Target: AraC family ligand binding domain-containing protein, from the Brucella/Ochrobactrum group (the sequence may be one domain of it): MTDNARSINGPRDVMRLKRDDATGLEAVAARFHSHAYDMHFHDEWLVGVTHAGVQDFFCRGKRRQSTPGRVILIEPGERHDGQAIEADGFTYNMLYMPQSLIRDAMGGNDAHIGFRETLADDGQLFHAVARACEAIFLEAPRLMIEDCRDQVTNHLARHLARHLGRT

Starting design, a minibinder of 89 residues: SSDESDRRRAAFYRDLRRIGKAALRRVRRIDPEAADPFERKIEEVIEAFERLVEEADEPFTAEELFQLLMEADAEFMSLIEEVERSARR

Backbone model:
């Protein structure tokens, strides 16, 4: 699903991705103005932040809209789609986080763990994700990328719950 | 402009201290008793880099400041490695 920066879906659509091998994080920066993704899923934890426009997506039986400043939360294996609903589209970052990273942050036990919600108003998490993506794209110093990873996991923790606590 | 140069320096000082703080957190997990002497050591390194940038005859470019940050990161990693070797004893 994720690719290096290219203009495939239309002349104004742009997608760029970069992986930091040391942390296993993968950063995406993209702009889409009309195209939708079909329902799919990933093996990673996905944490997205909307910078501009409206990102419309279906997840957990409901259509949701992420507007600027909002955070999208998709757990491994969770089916979702994505589309623009405004003529100007949307601009966002997405951070793909390996399952091992979240498992380690949870003390080695990630059984039945998932996100409480798929969409959040959390400025601290928003900025942590944006900074992590920027650091990865800039190939920032190793300690800086690792600090960004730690800040993301710190702010992500309040959105995690065991399976039976999905409400 | 001088405003842009001032902003680049401020960002460098912030980033330098951020990676120093990250290094200290890592040392505290490895060997809490090494943390105080390590903190003093990284402060010396931070101050040396800050002086180099502050006292330069001409402002550093963004590329030069990035390279300095990479050098500081490498030095902090080397200091962490020293703590790791001592903790294995």
């Amino acid at each position: 699903m994720t690719d290096n920066a290219r203009s495939i879906n239309g002349p104004r659509d742009v997608m760029r991705l970069k992986r930091d091998d040391a942390t296993g994080l993968e950063a995406v920066a993209a702009r889409f103005h009309s195209h939708a993704y079909d329902m799919h899923f990933h093996d990673e934890w996905l944490v997205g932040v909307t910078h501009a426009g409206v990102q419309d997506f279906f997840c957990r039986g409901k259509r949701r809209q992420s507007t600027p400043g909002r955070v999208i939360l998709i757990e491994p294996g969770e089916r979702h789609d994505g589309q623009a609903i405004e003529a100007d589209g949307f601009t966002y970052n997405m951070l793909y986080m390996p399952q091992s990273l979240i498992r380690d942050a949870m003390g080695g036990n990630d059984a039945h763990i998932g996100f409480r919600e798929t969409l959040a108003d959390d400025g601290q998490l928003f900025h942590a994700v944006a900074r992590a993506c920027e650091a990865i794209f800039l190939e920032a110093p190793r300690l800086m990328i690792e600090d960004c990873r730690d800040q993301v996991t710190n702010h992500l923790a309040r959105h995690l719950a065991r399976h039976l606590g999905r409400t | 402009s001088s405003d842009e140069s001032d902003r680049r320096r401020a960002a460098f000082y912030r980033d330098l201290r951020r990676i120093g703080k990250a290094a200290l957190r890592r040392v505290r997990r490895i060997d809490p008793e090494a943390a105080d002497p390590f903190e003093r050591k990284i402060e010396e390194v931070i101050e040396a880099f800050e002086r180099l940038v502050e006292e330069a005859d001409e402002p550093f470019t963004a590329e030069e400041l990035f390279q300095l940050l990479m050098e500081a990161d490498a030095e902090f990693m080397s200091l962490i490695e020293e703590v790791e070797r001592s903790a294995r004893r």

The structures are predictions, and every change in binding was estimated by a computer model from them; nothing here was measured.

## Trial 1: position 25

Introduced into the starting design, the first current lead, lysine in place of Arg25 produced a predicted gain in binding to the target. Position 25 lies on the binder's first helix. The original arginine formed a salt bridge with the target's Asp147; the new lysine formed one with the target's Asp150 instead. Nearby, the binder's Ala22 came to rest against the target's Leu143. Both side chains are positively charged, so either can pair with an acidic residue. The extra contact at Ala22 may have helped, but the contacts don't show how much each change mattered. Lys25 was carried forward.

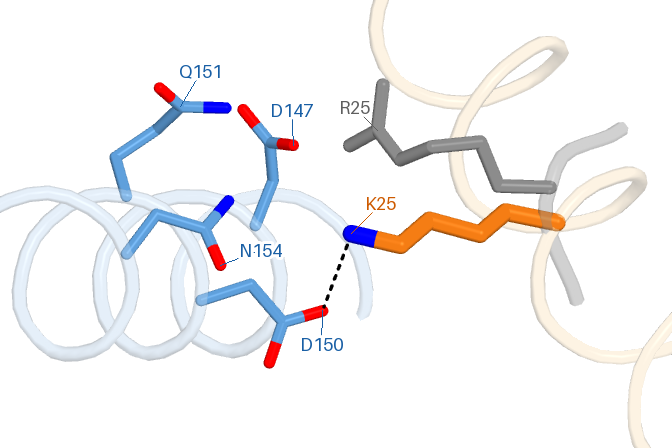
Lysine in place of Arg25, with the old side chain in gray, the new one in orange, and the target's Asp147, Asp150, Gln151 and Asn154 in blue. Each close-up shows one of several predicted models, with close polar atoms joined by dashes; some don't hold up in repeat predictions, and the text doesn't count them.

## Trial 2: position 25 again

In the variant with glutamate in place of Lys25, the predicted bond with the target was weaker than in the current lead. The lysine's salt bridge with the target's Asp150 was gone, and the glutamate sat close to the target's Asp147, which is also negative. The binder's Arg26 now lay near the target's Arg149, another pair of like charges, and Ala22 lost its contact with the target's Leu143. The likely reason is charge: this patch of the target is rich in acidic residues, which attract a positive side chain and repel a negative one. Lys25 stayed.

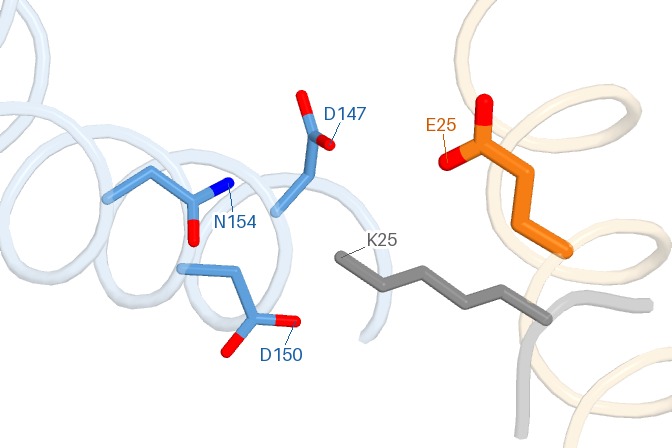
Glutamate in place of Lys25, shown with the target's Asp147, Asp150 and Asn154.

## Trial 3: position 18

So, the variant with alanine in place of Arg18 versus the current lead: the variant was predicted to bind far more weakly. Also on the first helix, Arg18 had lain against the target's Met144 and formed a salt bridge with the target's Asp147. Alanine, small and uncharged, kept no lasting contact with the target. The lost contacts agree with the direction of the result, but they don't prove that this loss caused so large a drop. Arg18 stayed in the lead.

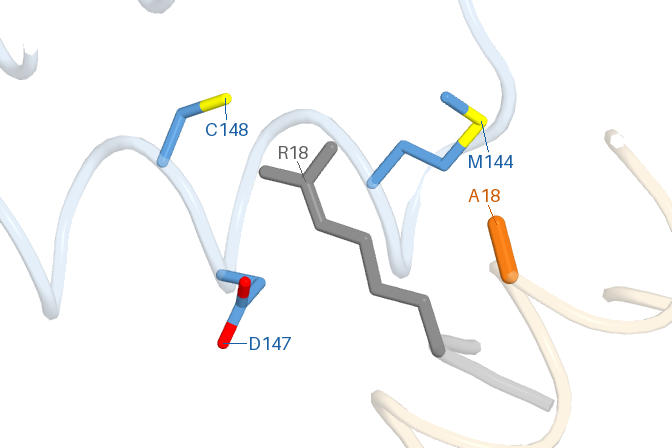
Alanine in place of Arg18, shown with the target's Met144, Asp147 and Cys148.

## Trial 4: position 69

Scoring of lysine in place of Leu69 against the target placed it below the current lead in predicted binding. This position is on the third helix, where the leucine rested against the target's Pro141. The lysine made only slight contact with that proline, although the binder's Ile19 gained a contact with it. A probable reason is polarity: a charged side chain is a poorer match for a nonpolar proline than leucine is. Leu69 was kept.

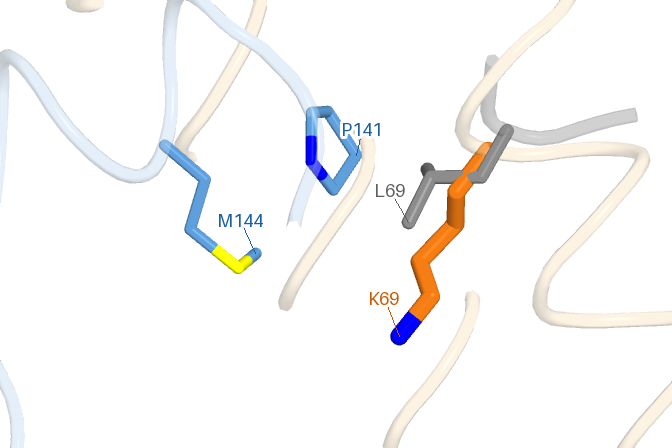
Lysine in place of Leu69, shown with the target's Pro141 and Met144.

## Trial 5: positions 26, 69 and 73

The computed effect on binding of three edits made together, leucine in place of Arg26, alanine in place of Leu69 and leucine in place of Asp73, was strongly unfavorable. In the current lead, Arg26 on the first helix formed a salt bridge with the target's Glu146, and Leu69 rested against the target's Pro141. Asp73, on the third helix, touched the target's Pro141, Arg142 and Leu143, and its side chain hydrogen-bonded to the backbone of Arg142 and Leu143.

For the triple variant, the model found no placement reliable enough to read contacts from. The edits removed a charge, nonpolar bulk and a hydrogen-bonding group all at once, so any of them could have contributed, and this trial can't separate them. None was carried forward.

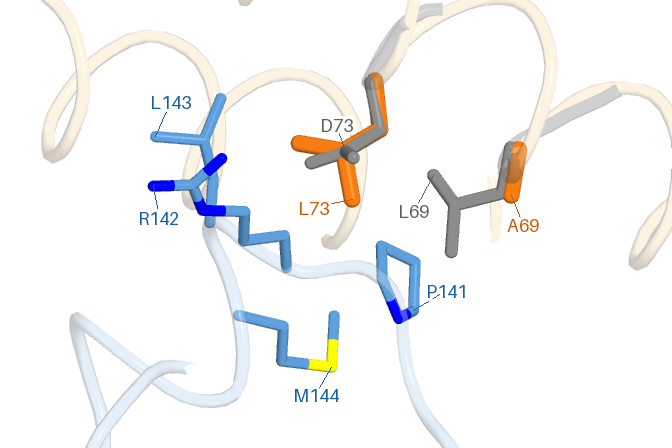
Leucine in place of Asp73 and alanine in place of Leu69, with the variant laid onto the earlier design's pose beside the target's Pro141, Arg142, Leu143 and Met144.

## Trial 6: positions 26, 66 and 76

With leucine in place of Arg26, tyrosine in place of Phe66 and isoleucine in place of Phe76, the binder was expected to bind much less tightly. Leu26 could not form the arginine's salt bridge with the target's Glu146, and it only grazed the target's Arg142 and Leu143. On the third helix, Phe66 had rested against the target's Ala140, while Tyr66 lay against the target's Met144. Position 76 changed less, since both phenylalanine and isoleucine touched the target's Leu143. The lost salt bridge is a plausible contributor, but the three edits came together and the blame can't be assigned. The lead was unchanged.

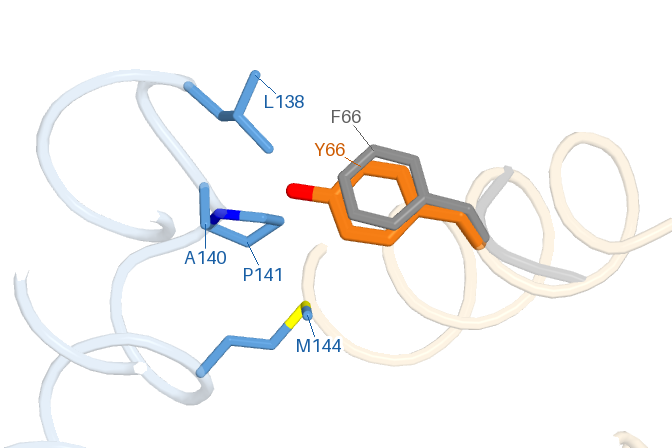
Tyrosine in place of Phe66, with the old binder laid onto the new pose beside the target's Leu138, Ala140, Pro141 and Met144.

## Trial 7: position 18 again

Introduced into the current lead, glycine in place of Arg18 produced a predicted gain in binding to the target. The arginine's contact with the target's Met144 and its salt bridge with Asp147 disappeared, leaving glycine with only a faint touch on Asp147.

The surroundings shifted as well. The binder's Asp15 gained a salt bridge with the target's Arg131, and Arg26 gained a contact with the target's Leu143. Against that, Lys25 came near the target's Arg149, a like charge, while Leu69 lost Pro141, Asp73 lost Arg142 and Phe76 lost its firm contact with Leu143. The new salt bridge may have helped. The contacts do not explain why glycine was favored here when alanine, also small, was not. Gly18 joined Lys25 in the lead.

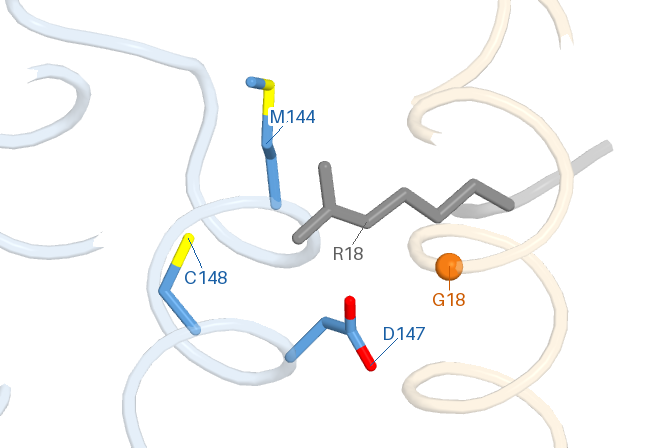
Glycine in place of Arg18, shown with the target's Met144, Asp147 and Cys148.

## Trial 8: positions 18, 19 and 76

In the variant with histidine in place of Gly18, leucine in place of Ile19 and isoleucine in place of Phe76, the predicted bond with the target was far weaker than in the current lead. Several contacts were actually gained. His18 lay against the target's Met144, Leu19 added Pro141 to the Leu143 and Met144 contacts that Ile19 already had, Ile76 met Leu143 more firmly than Phe76 did, and Leu69 regained Pro141.

Among the losses was the salt bridge between the binder's Asp15 and the target's Arg131. Lys25 switched its salt bridge from the target's Asp150 to Asp147 and moved away from Arg149. Losing the Asp15 pairing may have mattered, but the combination hides each edit's share. All three edits were dropped.

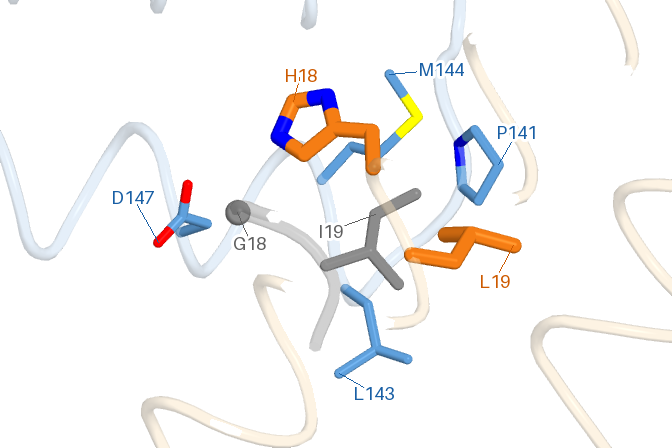
Leucine in place of Ile19 and histidine in place of Gly18, shown with the target's Pro141, Leu143, Met144 and Asp147.

## Trial 9: position 18, lysine

So, the variant with lysine in place of Gly18 versus the current lead: the variant was predicted to bind far more weakly. The new lysine held no lasting contact with the target, despite the acidic residues nearby. Two salt bridges vanished elsewhere, one between the binder's Asp15 and the target's Arg131, the other between the binder's Lys25 and the target's Asp150. Lys25 also moved away from the like charge of Arg149, and Phe76 regained Leu143. The likeliest reason is the loss of two charge pairings with nothing equivalent in return. Gly18 stayed.

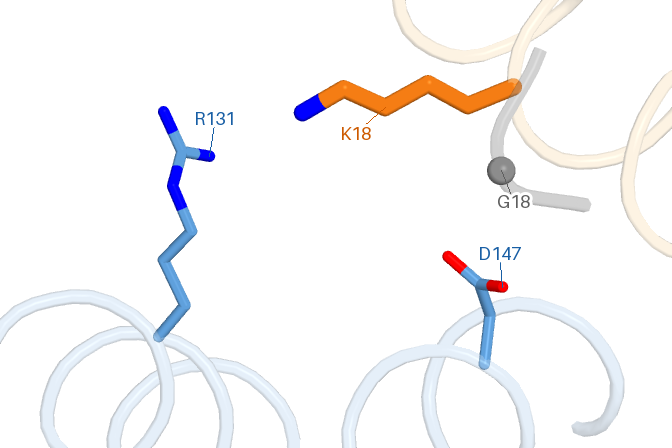
Lysine in place of Gly18, shown with the target's Arg131 and Asp147.

## Trial 10: position 66

Scoring of methionine in place of Phe66 against the target placed it about level with the current lead in predicted binding. In this lead, the phenylalanine touched the target's Leu138, Ala140 and Pro141; the methionine kept only a slight contact with Pro141. Both side chains are nonpolar, and the near-tie suggests that the wider contact made by the aromatic ring added little to the prediction. Phe66 was retained.

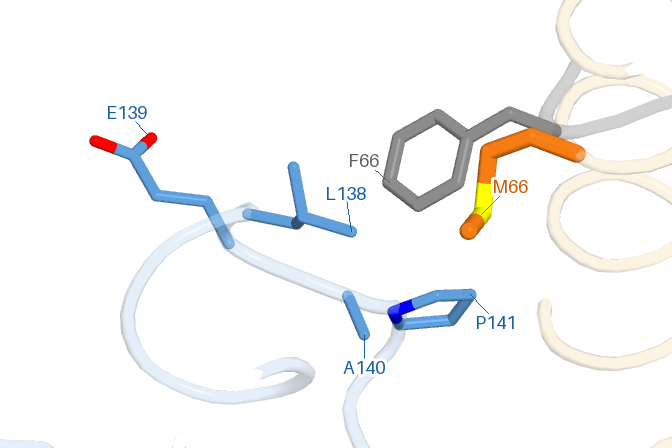
Methionine in place of Phe66, shown with the target's Leu138, Glu139, Ala140 and Pro141.

## Trial 11: position 73

The computed effect on binding of phenylalanine in place of Asp73 was strongly unfavorable. The aspartate touched the target's Pro141 and Leu143, and its side chain hydrogen-bonded to the backbone of Leu143 and Met144. With phenylalanine, the model gave no dependable placement of the binder, so there are no new contacts to compare. A reasonable inference is that the hydrogen bonds matter, because a phenylalanine side chain is nonpolar and cannot replace them. Its greater bulk may also have been a problem. Asp73 stayed.

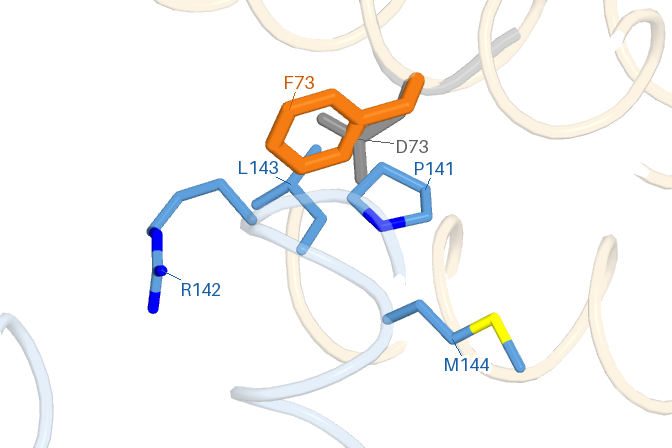
Phenylalanine in place of Asp73, with the variant laid onto the earlier design's pose beside the target's Pro141, Arg142, Leu143 and Met144.

## Trial 12: positions 9, 35 and 40

With threonine in place of Arg9, serine in place of Ala35 and glutamate in place of Arg40, the binder was expected to bind about as tightly as before. Position 9 is on the first helix, and positions 35 and 40 are on the second. None of the three held a lasting contact with the target before or after the edits, which probably explains why even the change from a positive to a negative charge at position 40 made little difference. The lead was left as it was.

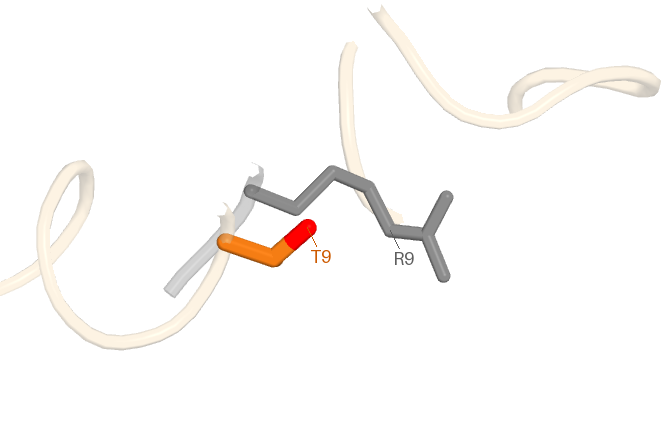
Threonine in place of Arg9, with no target residue close enough to be drawn.

## Trial 13: positions 14, 21 and 73

Introduced into the current lead, glutamate in place of Arg14, arginine in place of Lys21 and asparagine in place of Asp73 together produced a predicted gain in binding to the target. Arg14, on the first helix, had made no lasting contact. Glu14 hydrogen-bonded to the target's His127, formed a salt bridge with the target's Arg131 and rested against both.

On the same helix, Lys21 had only brushed the target's Asp147 and Gln151, whereas Arg21 formed a salt bridge with Asp147, though it also sat near the like-charged Arg131. Asn73 kept the contacts with the target's Pro141 and Leu143 and the side-chain hydrogen bond to the backbone of Leu143, but not the one to Met144. The new charge pairings are the likeliest source of the gain, though no variant tested these edits singly. All three entered the lead.

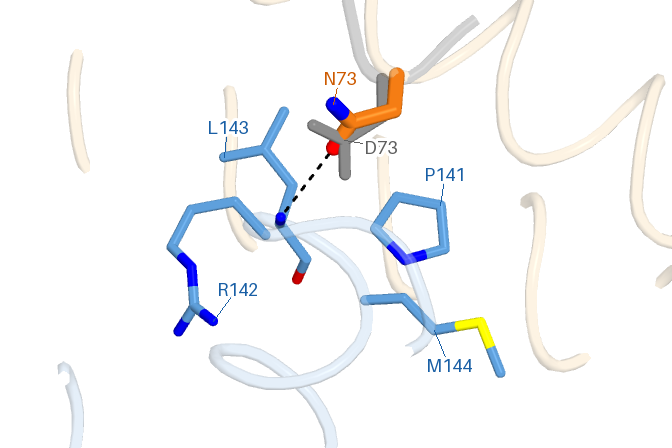
Asparagine in place of Asp73, shown with the target's Pro141, Arg142, Leu143 and Met144.

## Trial 14: position 66 again

In the variant with isoleucine in place of Phe66, the predicted bond with the target was about as strong as in the current lead. The phenylalanine's contacts with the target's Leu138, Ala140 and Pro141 all disappeared, and the binder's Leu69 lost its contact with the target's Met144. Since the prediction hardly moved, these nonpolar contacts at the edge of the third helix's interface seem to carry little weight. Phe66 remained.

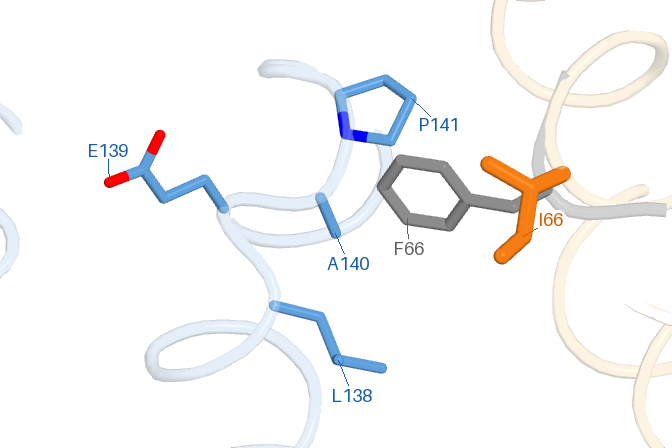
Isoleucine in place of Phe66, shown with the target's Leu138, Glu139, Ala140 and Pro141.

## Trial 15: positions 15, 19 and 26

So, the variant with leucine in place of Asp15, valine in place of Ile19 and glutamine in place of Arg26 versus the current lead: the variant was predicted to bind far more weakly. Leu15 still touched the target's Arg131 and Met144 but could not form the aspartate's salt bridge with Arg131. Val19 kept the contacts with the target's Leu143 and Met144. Gln26 replaced a salt bridge to the target's Glu146 with hydrogen bonds to Glu146 and Arg142, and gave up the contact with Leu143. The binder's Glu14 also no longer rested against His127. Losing two salt bridges is a plausible reason, but the edits were not separated. None was kept.

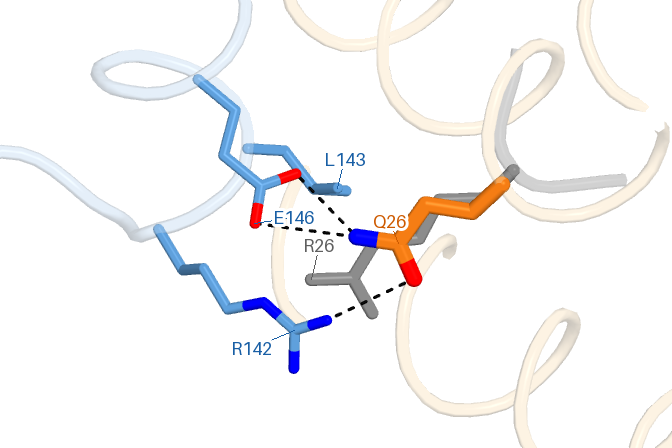
Glutamine in place of Arg26, shown with the target's Arg142, Leu143 and Glu146.

## Trial 16: position 15

Scoring of asparagine in place of Asp15 against the target placed it about level with the current lead in predicted binding. The aspartate's salt bridge with the target's Arg131 became a hydrogen bond to the same residue, and the contact with the target's Met144 remained. Asparagine is close to aspartate in size and still polar, which probably let it stand in despite lacking the charge. Asp15 was retained.

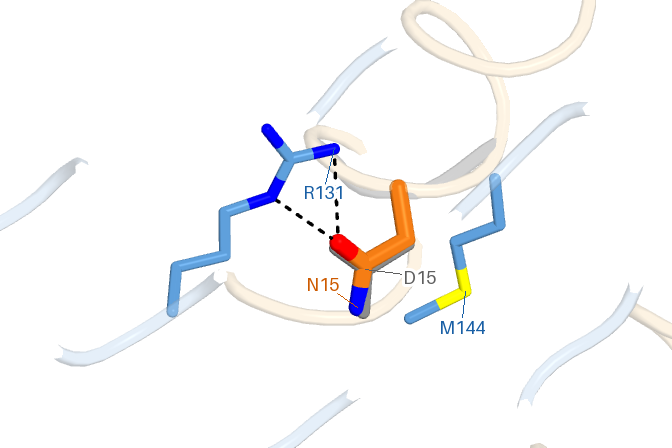
Asparagine in place of Asp15, shown with the target's Arg131 and Met144.

## Trial 17: positions 21, 26 and 73

The computed effect on binding of tyrosine in place of Arg21, asparagine in place of Arg26 and phenylalanine in place of Asn73 was strongly unfavorable. The edits removed two arginines that paired with the target's Asp147 and Glu146, along with the asparagine that hydrogen-bonded to the backbone of Leu143. No trustworthy placement emerged for the variant, so its contacts can't be read. Phenylalanine at position 73 had done badly alone, which makes it a likely contributor, but the shares of the other two edits are unknown. The lead did not change.

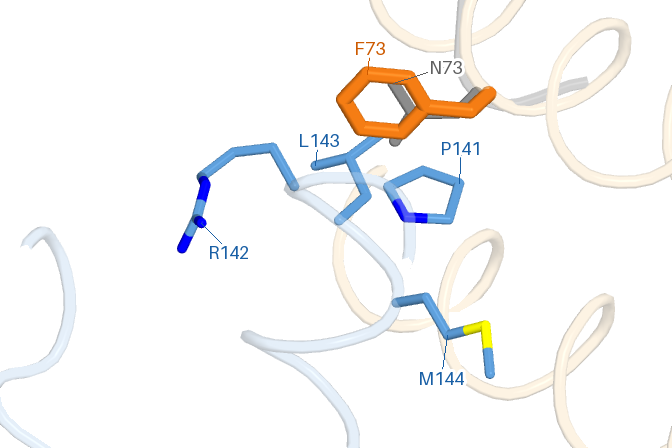
Phenylalanine in place of Asn73, with the variant laid onto the earlier design's pose beside the target's Pro141, Arg142, Leu143 and Met144.

## Trial 18: position 69

With isoleucine in place of Leu69, the binder was expected to bind about as tightly as the current lead. Leucine lay against the target's Met144, while isoleucine lay against the target's Pro141, and the binder's Phe66 lost its own contact with that proline. Both residues are nonpolar and equal in size, which probably explains the near-tie. Leu69 was kept.

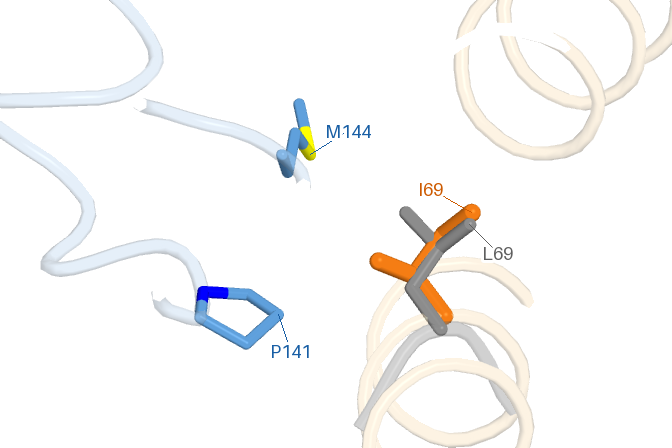
Isoleucine in place of Leu69, shown with the target's Pro141 and Met144.

## The best design

The best design overall was the lead from trial 13, with Glu14, Gly18, Arg21, Lys25 and Asn73 in place of the original residues. It was predicted to bind far better than the starting design.

Best design: SSDESDRRRAAFYEDLRGIGRAALKRVRRIDPEAADPFERKIEEVIEAFERLVEEADEPFTAEELFQLLMEANAEFMSLIEEVERSARR

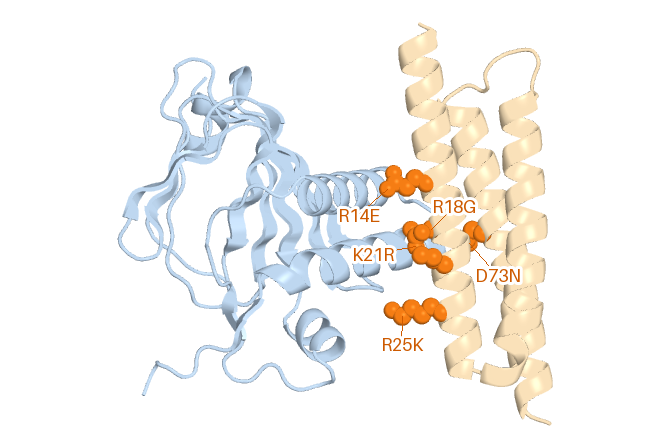
The whole final complex, with the target in pale blue, the binder in pale orange, and the side chains that differ from the start as orange spheres.

## What this target wants from a binder

The predictions favor a first helix that matches the target's charges. Position 25 wants a positive side chain facing Asp147 and Asp150; lysine did better than arginine there, and glutamate did worse than lysine. Position 15 wants a polar partner for Arg131, and aspartate and asparagine served about equally. Glu14 and Arg21 pair with Arg131 and Asp147, but their benefit was seen only in combination. Arg26 pairs with Glu146, and every variant that replaced it fell far behind, always alongside other edits, so its importance is likely but not isolated.

Position 18 favors glycine. Alanine and lysine were both much worse in their own trials, for reasons the contacts only partly show.

On the third helix, position 73 wants a compact polar side chain that can hydrogen-bond to the backbone of Leu143. Aspartate did this, and asparagine did so within a favorable combination, while phenylalanine is the clearest choice to avoid. Position 69 wants a nonpolar residue beside Pro141 and Met144: leucine and isoleucine were about equal, and lysine was worse. Position 66 is forgiving, since phenylalanine, methionine and isoleucine all came out about level.

Ile19, Ala22, Met70, Met77 and Ile80 supply further nonpolar contacts, mostly around Leu143, but none was tested alone. Edits away from the interface, as at positions 9, 35 and 40, are expected to change little.